The starting design is a 64-residue minibinder that lays two helices against an SRPBCC family protein from Streptosporangiales, possibly a single domain of the full protein.

Target: MGFGVRQFELALMHRMRDLNAERVEAAIEAIGASRAELRAAHTQWTRILHVRKGPAPLRAALGPPSHRGPQPFGSLTCEVLRWALPSWPELAYEVLLGPGGQVWNQWLVRPGGPVTLTFEELTPWRCVVADVQASFPGAAHGEGQAPHHWAVDFTHQDTTYRARFVYGLYQRLDVLRR

Starting binder: SLEEELRRLQEKLDKVVRKLVELMENSDDDDDEDDEGKVASLIFEMRQLQKEISAVKKEIRRRR

The predicted pose of the binder on its target:
């Protein structure tokens, strides 16, 4: 059984079920996938990553990246690879490669850069980590609590919130402190 | 001053980058979720610092 773009997107969505099961169910229905296909994609991707490291599995699954280029961090320059994904056409899957070619980070991003959103505009599956960081000054990294989970803490109108992301894609907002 | 702030941010970024390089070089297949959490925290800090540095550099250029 092959592993391509369809299976890769299903593997991403599988990780999102714990935080947003309703949206995952709607998304897999929209592409004609079953819950069994969702589980199978997750299992296969986990097995692939157990055997192969670096960006090779992504190139095999997604083809050549639509973008590659440098990203400086002080005196270090990393390589960035990006792929378009049909389920999130306004976003891209980005891989940050360290100096040895290791995957340092992978997540969904907005290729044109973050947008500034109001609190009321935070919408699951429509925002990425950088959008929340750009929209709320003082935003800080919070605990992710699972692989590929991210959290950003911010204060809005004297309430501290935790925005939760999977693969950098916004899933839900929790209140930490009123 | 903005130049002092830029220097402090650059030094802090260099420290974070060194930690991340060391962690990734010392990582092996027997490591667990502890390493993933440490890497994620360092990546977040690294990206935030680079963003802050870029903003300070832009402000320095604007004042000239």
């Amino acid at each position: 059984m092959g592993f391509g773009v369809r299976q890769f997107e299903l593997a991403l969505m599988h990780r999102m079920r714990d935080l947003n099961a309703e949206r995952v169910e709607a998304a897999i229905e929209a592409i004609g996938a079953s819950r069994a296909e969702l589980r199978a994609a997750h299992t296969q991707w986990t097995r692939i990553l157990h055997v192969r490291k670096g960006p090779a599995p992504l190139r095999a699954a997604l083809g050549p990246p639509s973008h590659r280029g440098p990203q400086p961090f002080g005196s270090l320059t990393c390589e960035v690879l990006r792929w378009a994904l049909p389920s999130w056409p306004e976003l891209a899957y980005e891989v940050l490669l360290g100096p040895g070619g290791q995957v340092w980070n992978q997540w969904l991003v907005r290729p044109g850069g973050p947008v500034t959103l109001t609190f009321e505009e935070l919408t699951p599956w429509r925002c990425v980590v950088a959008d929340v960081q750009a929209s709320f000054p003082g935003a800080a990294h919070g605990e992710g609590q699972a692989p590929h989970h991210w959290a950003v803490d911010f204060t809005h109108q004297d309430t501290t919130y935790r925005a939760r992301f999977v693969y950098g894609l916004y899933q839900r907002l929790d209140v930490l402190r009123r | 001053s903005l130049e002092e702030e830029l220097r402090r941010l650059q030094e802090k970024l260099d420290k974070v980058v060194r930690k991340l390089v060391e962690l990734m070089e010392n990582s092996d297949d027997d490591d667990d979720e502890d390493d993933e959490g440490k890497v994620a925290s360092l990546i977040f800090e690294m990206r935030q610092l680079q963003k802050e540095i870029s903003a300070v550099k832009k402000e320095i250029r604007r004042r000239r």

On the binder's first helix, Leu13 and Val17 rest against the target's Phe73 to Leu76 stretch, while Leu20, Val21 and Met24 gather around its Trp104. The second helix runs from Glu36, beside the target's Pro147, past Trp150 and Trp107 to Gln50, beside the target's Phe73. All structures and binding outcomes here come from computation, with nothing measured in the lab.

Each mutant is built on the working design, the best so far, and compared with it.

## Mutant 1: I43N

With I43N, computed binding goes down sharply. The binder's Ile43 sits on the second helix against the target's Trp104, Asn105 and Trp150. Asparagine stays near the last two and hydrogen bonds to the Trp104 backbone, but that is probably poor compensation for removing a hydrophobic side chain from between tryptophans.

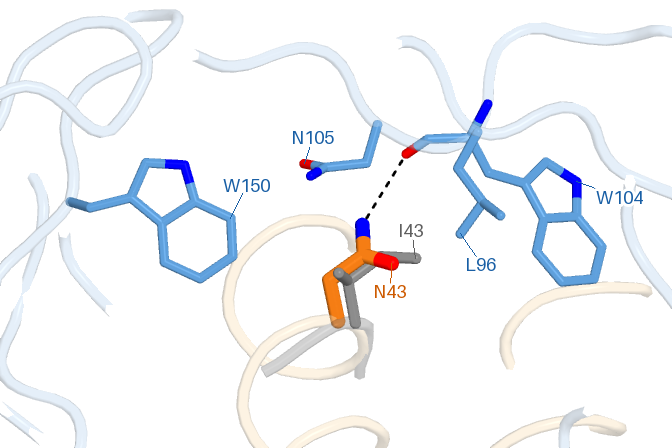
I43N near the target's Trp104, Asn105 and Trp150, with the old side chain in gray, the new one in orange and target residues in blue. Here and below, any dashes link polar atoms that lie close in one sampled model; some don't hold up in repeat predictions, and the text doesn't count them.

## Mutant 2: E36D

E36D leaves computed binding about level. The shorter acid still meets the target's Pro147 but gives up glutamate's hydrogen bond to the His148 backbone. That bond seems dispensable, although a new contact between the binder's Phe44 and the target's Val152 may offset its loss.

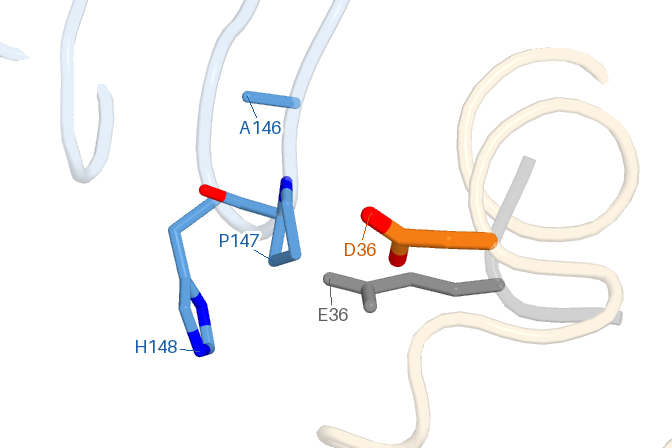
E36D beside the target's Ala146, Pro147 and His148.

## Mutant 3: A40V

Computed binding hardly moves with A40V. Alanine touches the target's Trp150, and the bulkier valine also reaches Trp107. Meanwhile, the binder's Ile43 trades Trp150 for Leu96 and its Arg47 loses Trp107, so the added bulk appears mostly to redistribute contacts.

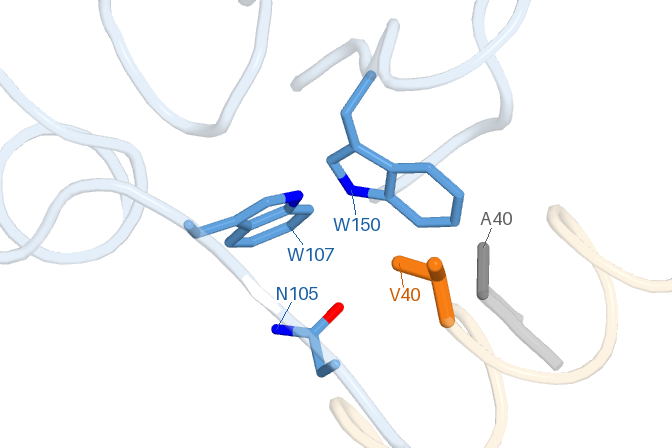
A40V with the target's Asn105, Trp107 and Trp150.

## Mutant 4: V17S, F44L, M46R and Q48N

Combining V17S, F44L, M46R and Q48N sends computed binding far down. In the working design, Val17 touches the target's Leu76, Phe44 lies among Gln133, Ala140, His141 and Trp150, Met46 meets Phe73 and Trp104, and Gln48 hydrogen bonds to Gln133.

The mutant cannot be placed reliably on the target, so its contacts are unknown. Shrinking hydrophobic side chains and putting a charge among aromatic rings could both hurt, but no single mutation can be blamed.

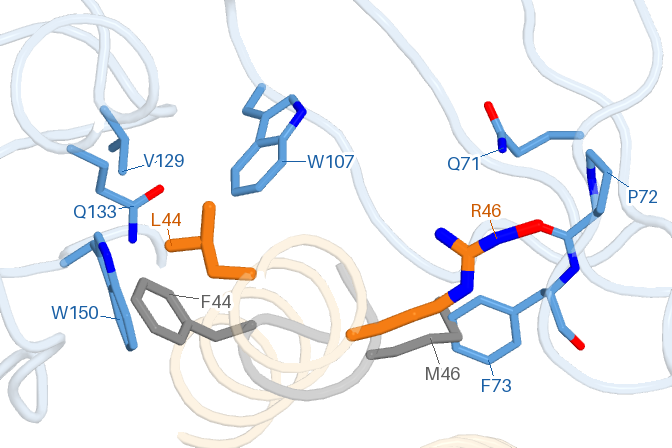
F44L and M46R, with target residues including Phe73, Gln133 and Trp150.

## Mutant 5: I43L

I43L brings computed binding down. Leucine keeps the target's Asn105 and Trp150 but loses isoleucine's contact with Trp104. The two side chains are equally large and both hydrophobic, so branching seems to matter too. The drop is smaller than with asparagine, consistent with a site that prefers a nonpolar residue of a particular shape.

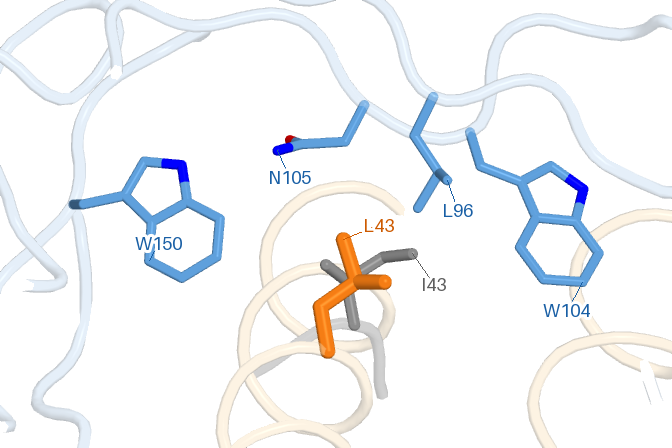
I43L among the target's Leu96, Trp104, Asn105 and Trp150.

## Mutant 6: V17Q

After V17Q, computed binding is essentially unchanged. Glutamine retains valine's contact with the target's Leu76, reaches Phe73 and hydrogen bonds to its backbone. Elsewhere, the binder's Glu33 gains a salt bridge to the target's Arg15, while its Ile43 loses Trp150. This first-helix position evidently tolerates a long polar side chain, without net benefit.

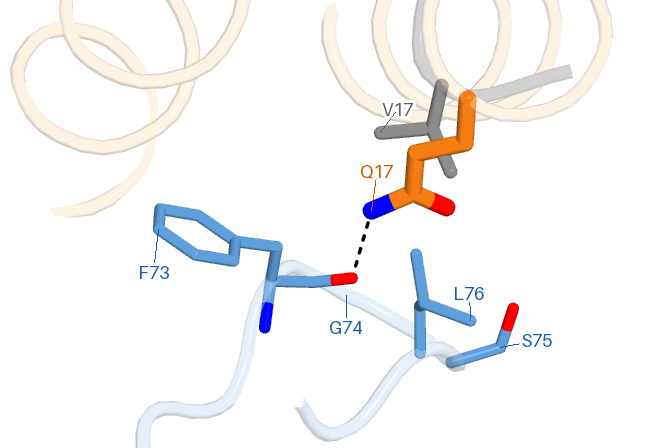
V17Q along the target's Phe73, Gly74, Ser75 and Leu76.

## Mutant 7: M46K

Computed binding goes down steeply with M46K. The binder's Met46 normally lies against the target's Phe73 and Trp104, and with lysine there the complex is too uncertain to read. Lysine is similarly long and flexible but ends in a charge, which is probably costly to shield from water between these rings.

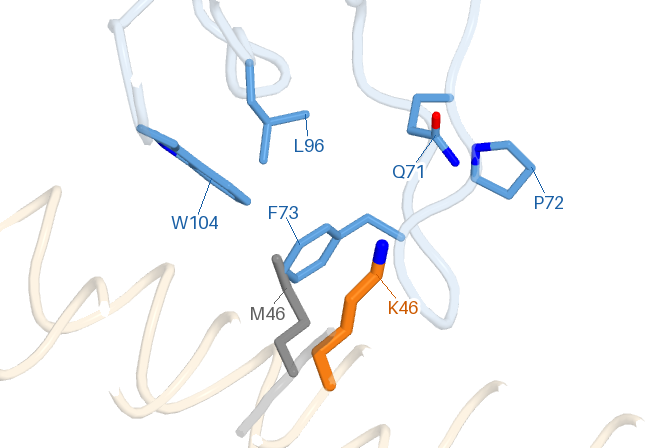
M46K near the target's Phe73, Leu96 and Trp104.

## Mutant 8: A40Q

With A40Q, computed binding goes up. Glutamine preserves alanine's contact with the target's Trp150 and adds a hydrogen bond to the backbone of His149. The binder's Phe44 also picks up the target's Val129.

Since valine brought no gain at position 40, the likely advantage is reach combined with a polar tip that can pair with the target's backbone. A40Q joins the working design.

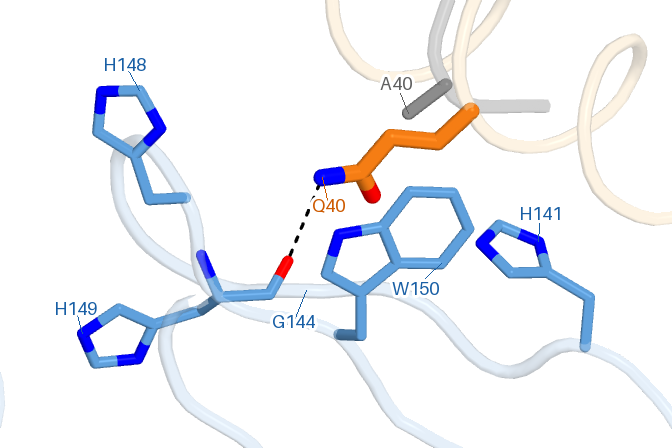
A40Q with the target's His148, His149 and Trp150.

## Mutant 9: M24F

M24F pushes computed binding up. On the first helix, methionine touches only the target's Trp104, whereas phenylalanine also covers the neighboring loop residues Gln102 and Val103. A broad, rigid ring plausibly fits this surface better than a thin, flexible chain. The working design now carries M24F and A40Q.

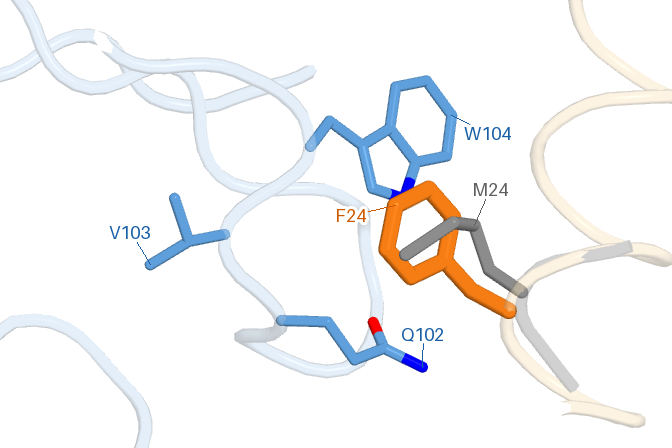
M24F against the target's Gln102, Val103 and Trp104.

## Mutant 10: D14N, S41G, F44Y and Q50N

Together, D14N, S41G, F44Y and Q50N take computed binding down. Phe44 in the working design spans the target's Val129, Gln133, Ala139, Ala140, His141 and Val152, while tyrosine meets just His141 and Trp150. Asn14 only grazes the target's Ser75, losing aspartate's hydrogen bond to its backbone. Asn50 keeps glutamine's contacts with Pro72 and Phe73.

Position 41 has little target contact either way, though glycine tends to weaken helices. Tyrosine's narrower set of contacts is a plausible cause, but the mutations cannot be separated.

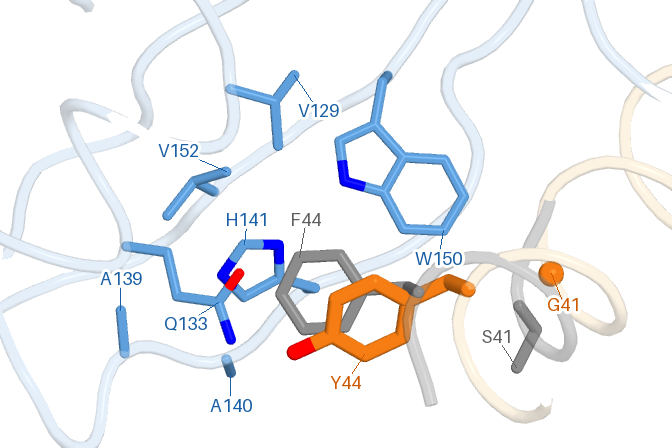
F44Y and S41G, with target residues including Val129, Gln133, His141 and Trp150.

## Mutant 11: L20F, I43V, F44A and Q50R

The set L20F, I43V, F44A and Q50R makes computed binding go down heavily, and no dependable bound arrangement emerges. Beforehand, Leu20 touches the target's Trp104, Ile43 meets Asn105, Trp107 and Trp150, Phe44 fills the site by Val129 and His141, and Gln50 hydrogen bonds to the Pro72 backbone.

Trimming positions 43 and 44 probably hollows out the interface, though the larger side chains at 20 and 50 could contribute.

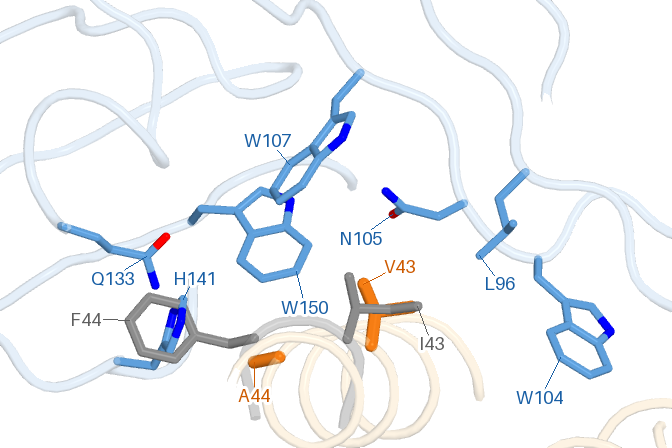
F44A and I43V, with target residues including Trp104, His141 and Trp150.

## Mutant 12: F24Y

Computed binding goes down with F24Y. Tyrosine still meets the target's Gln102 and Trp104 but loses Val103. Farther away, the binder's Gln50 loses its hydrogen bond to the Pro72 backbone. The only chemical addition is a hydroxyl, which finds no hydrogen bond partner on the target and may nudge the ring off the loop.

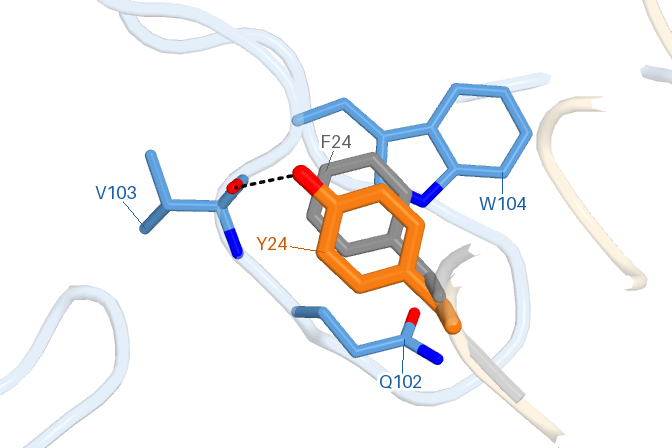
F24Y beside the target's Gln102, Val103 and Trp104.

## Mutant 13: D28N

D28N makes no appreciable difference to computed binding. Position 28 lies in the loop between the binder's helices, and neither aspartate nor asparagine holds a lasting contact with the target. Removing this charge therefore seems to matter little.

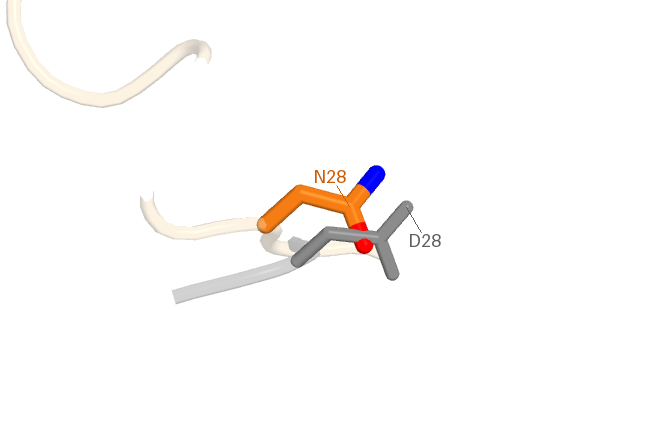
D28N, with no target residue close enough to be drawn.

## Mutant 14: L13I, V17I, G37L and F44W

When L13I, V17I, G37L and F44W arrive together, computed binding goes up. The new isoleucines keep their predecessors' partners on the target, Phe73 and Gly74 for position 13 and Phe73 and Leu76 for position 17. Where Gly37 only brushed His141, leucine rests on Ala146 and Pro147.

Trp44 retains the target's Val129, Gln133, His141 and Val152, exchanging Ala139 and Ala140 for Trp150. The binder's Gln40 also gains a hydrogen bond to the His148 backbone as its Glu36 loses one. Added hydrophobic surface at 37 and 44 is a reasonable explanation, but the credit belongs to the group. All four mutations enter the working design.

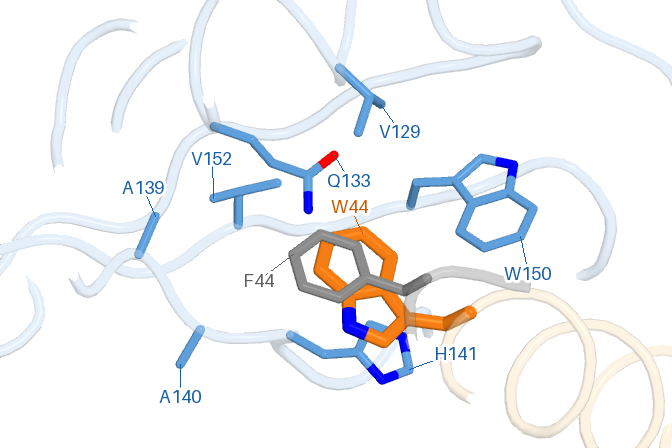
F44W, with target residues including Val129, Gln133, His141, Trp150 and Val152.

## Mutant 15: M46Q

M46Q drives computed binding a long way down. Glutamine keeps the target's Phe73 but loses Trp104, and the binder's Ile13 and Gln50 both slip off Phe73. Because uncharged glutamine is also costly, charge alone is unlikely to explain the lysine result. This aromatic patch appears to need a nonpolar partner such as methionine.

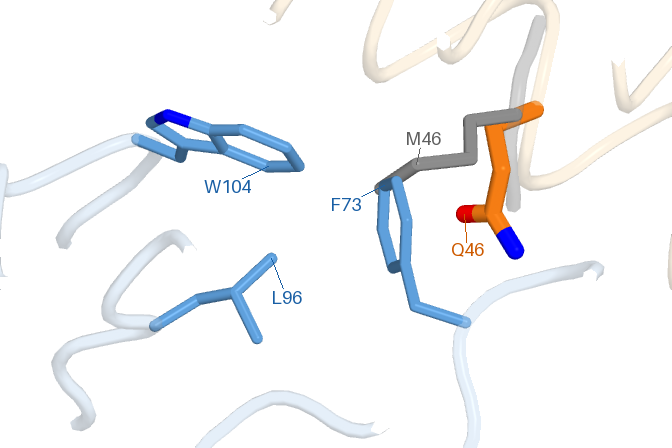
M46Q among the target's Phe73, Leu96 and Trp104.

## What this target wants

The best design is mutant 14, carrying L13I, V17I, M24F, G37L, A40Q and F44W. Its computed binding is far above that of the start, and its interface is predicted with confidence.

Final binder: SLEEELRRLQEKIDKVIRKLVELFENSDDDDDEDDELKVQSLIWEMRQLQKEISAVKKEIRRRR

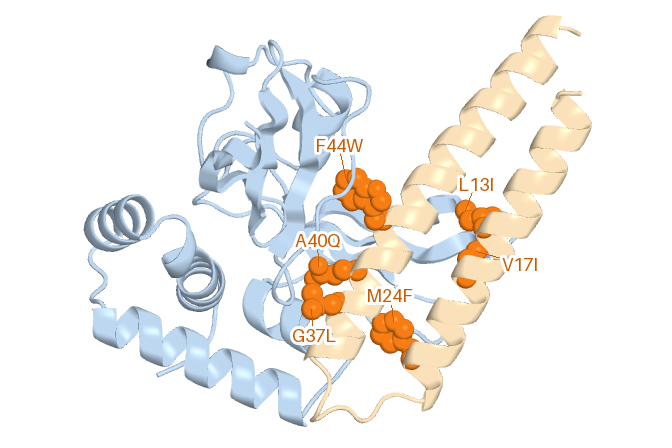
The final complex, with the target in pale blue, the binder in pale orange and side chains that differ from the start as orange spheres.

The predictions favor hydrophobic cover for the target's Phe73, Trp104 and Trp150. The clearest preferences on the binder are isoleucine at 43, methionine at 46 and phenylalanine at 24, with Leu20 and Val21 also lining Trp104. At 40, they favor glutamine, which reaches the backbone of the target's His148 and His149.

Tryptophan at 44, leucine at 37 and isoleucines at 13 and 17 are supported only as a set. Positions 17, 28 and 36 tolerate the polar replacements tried there singly.

The changes to avoid, by these predictions, are polar or charged residues at 46, asparagine or even leucine at 43, and a hydroxyl on the ring at 24. Shrinking position 44 is also suspect, though it is never tested alone.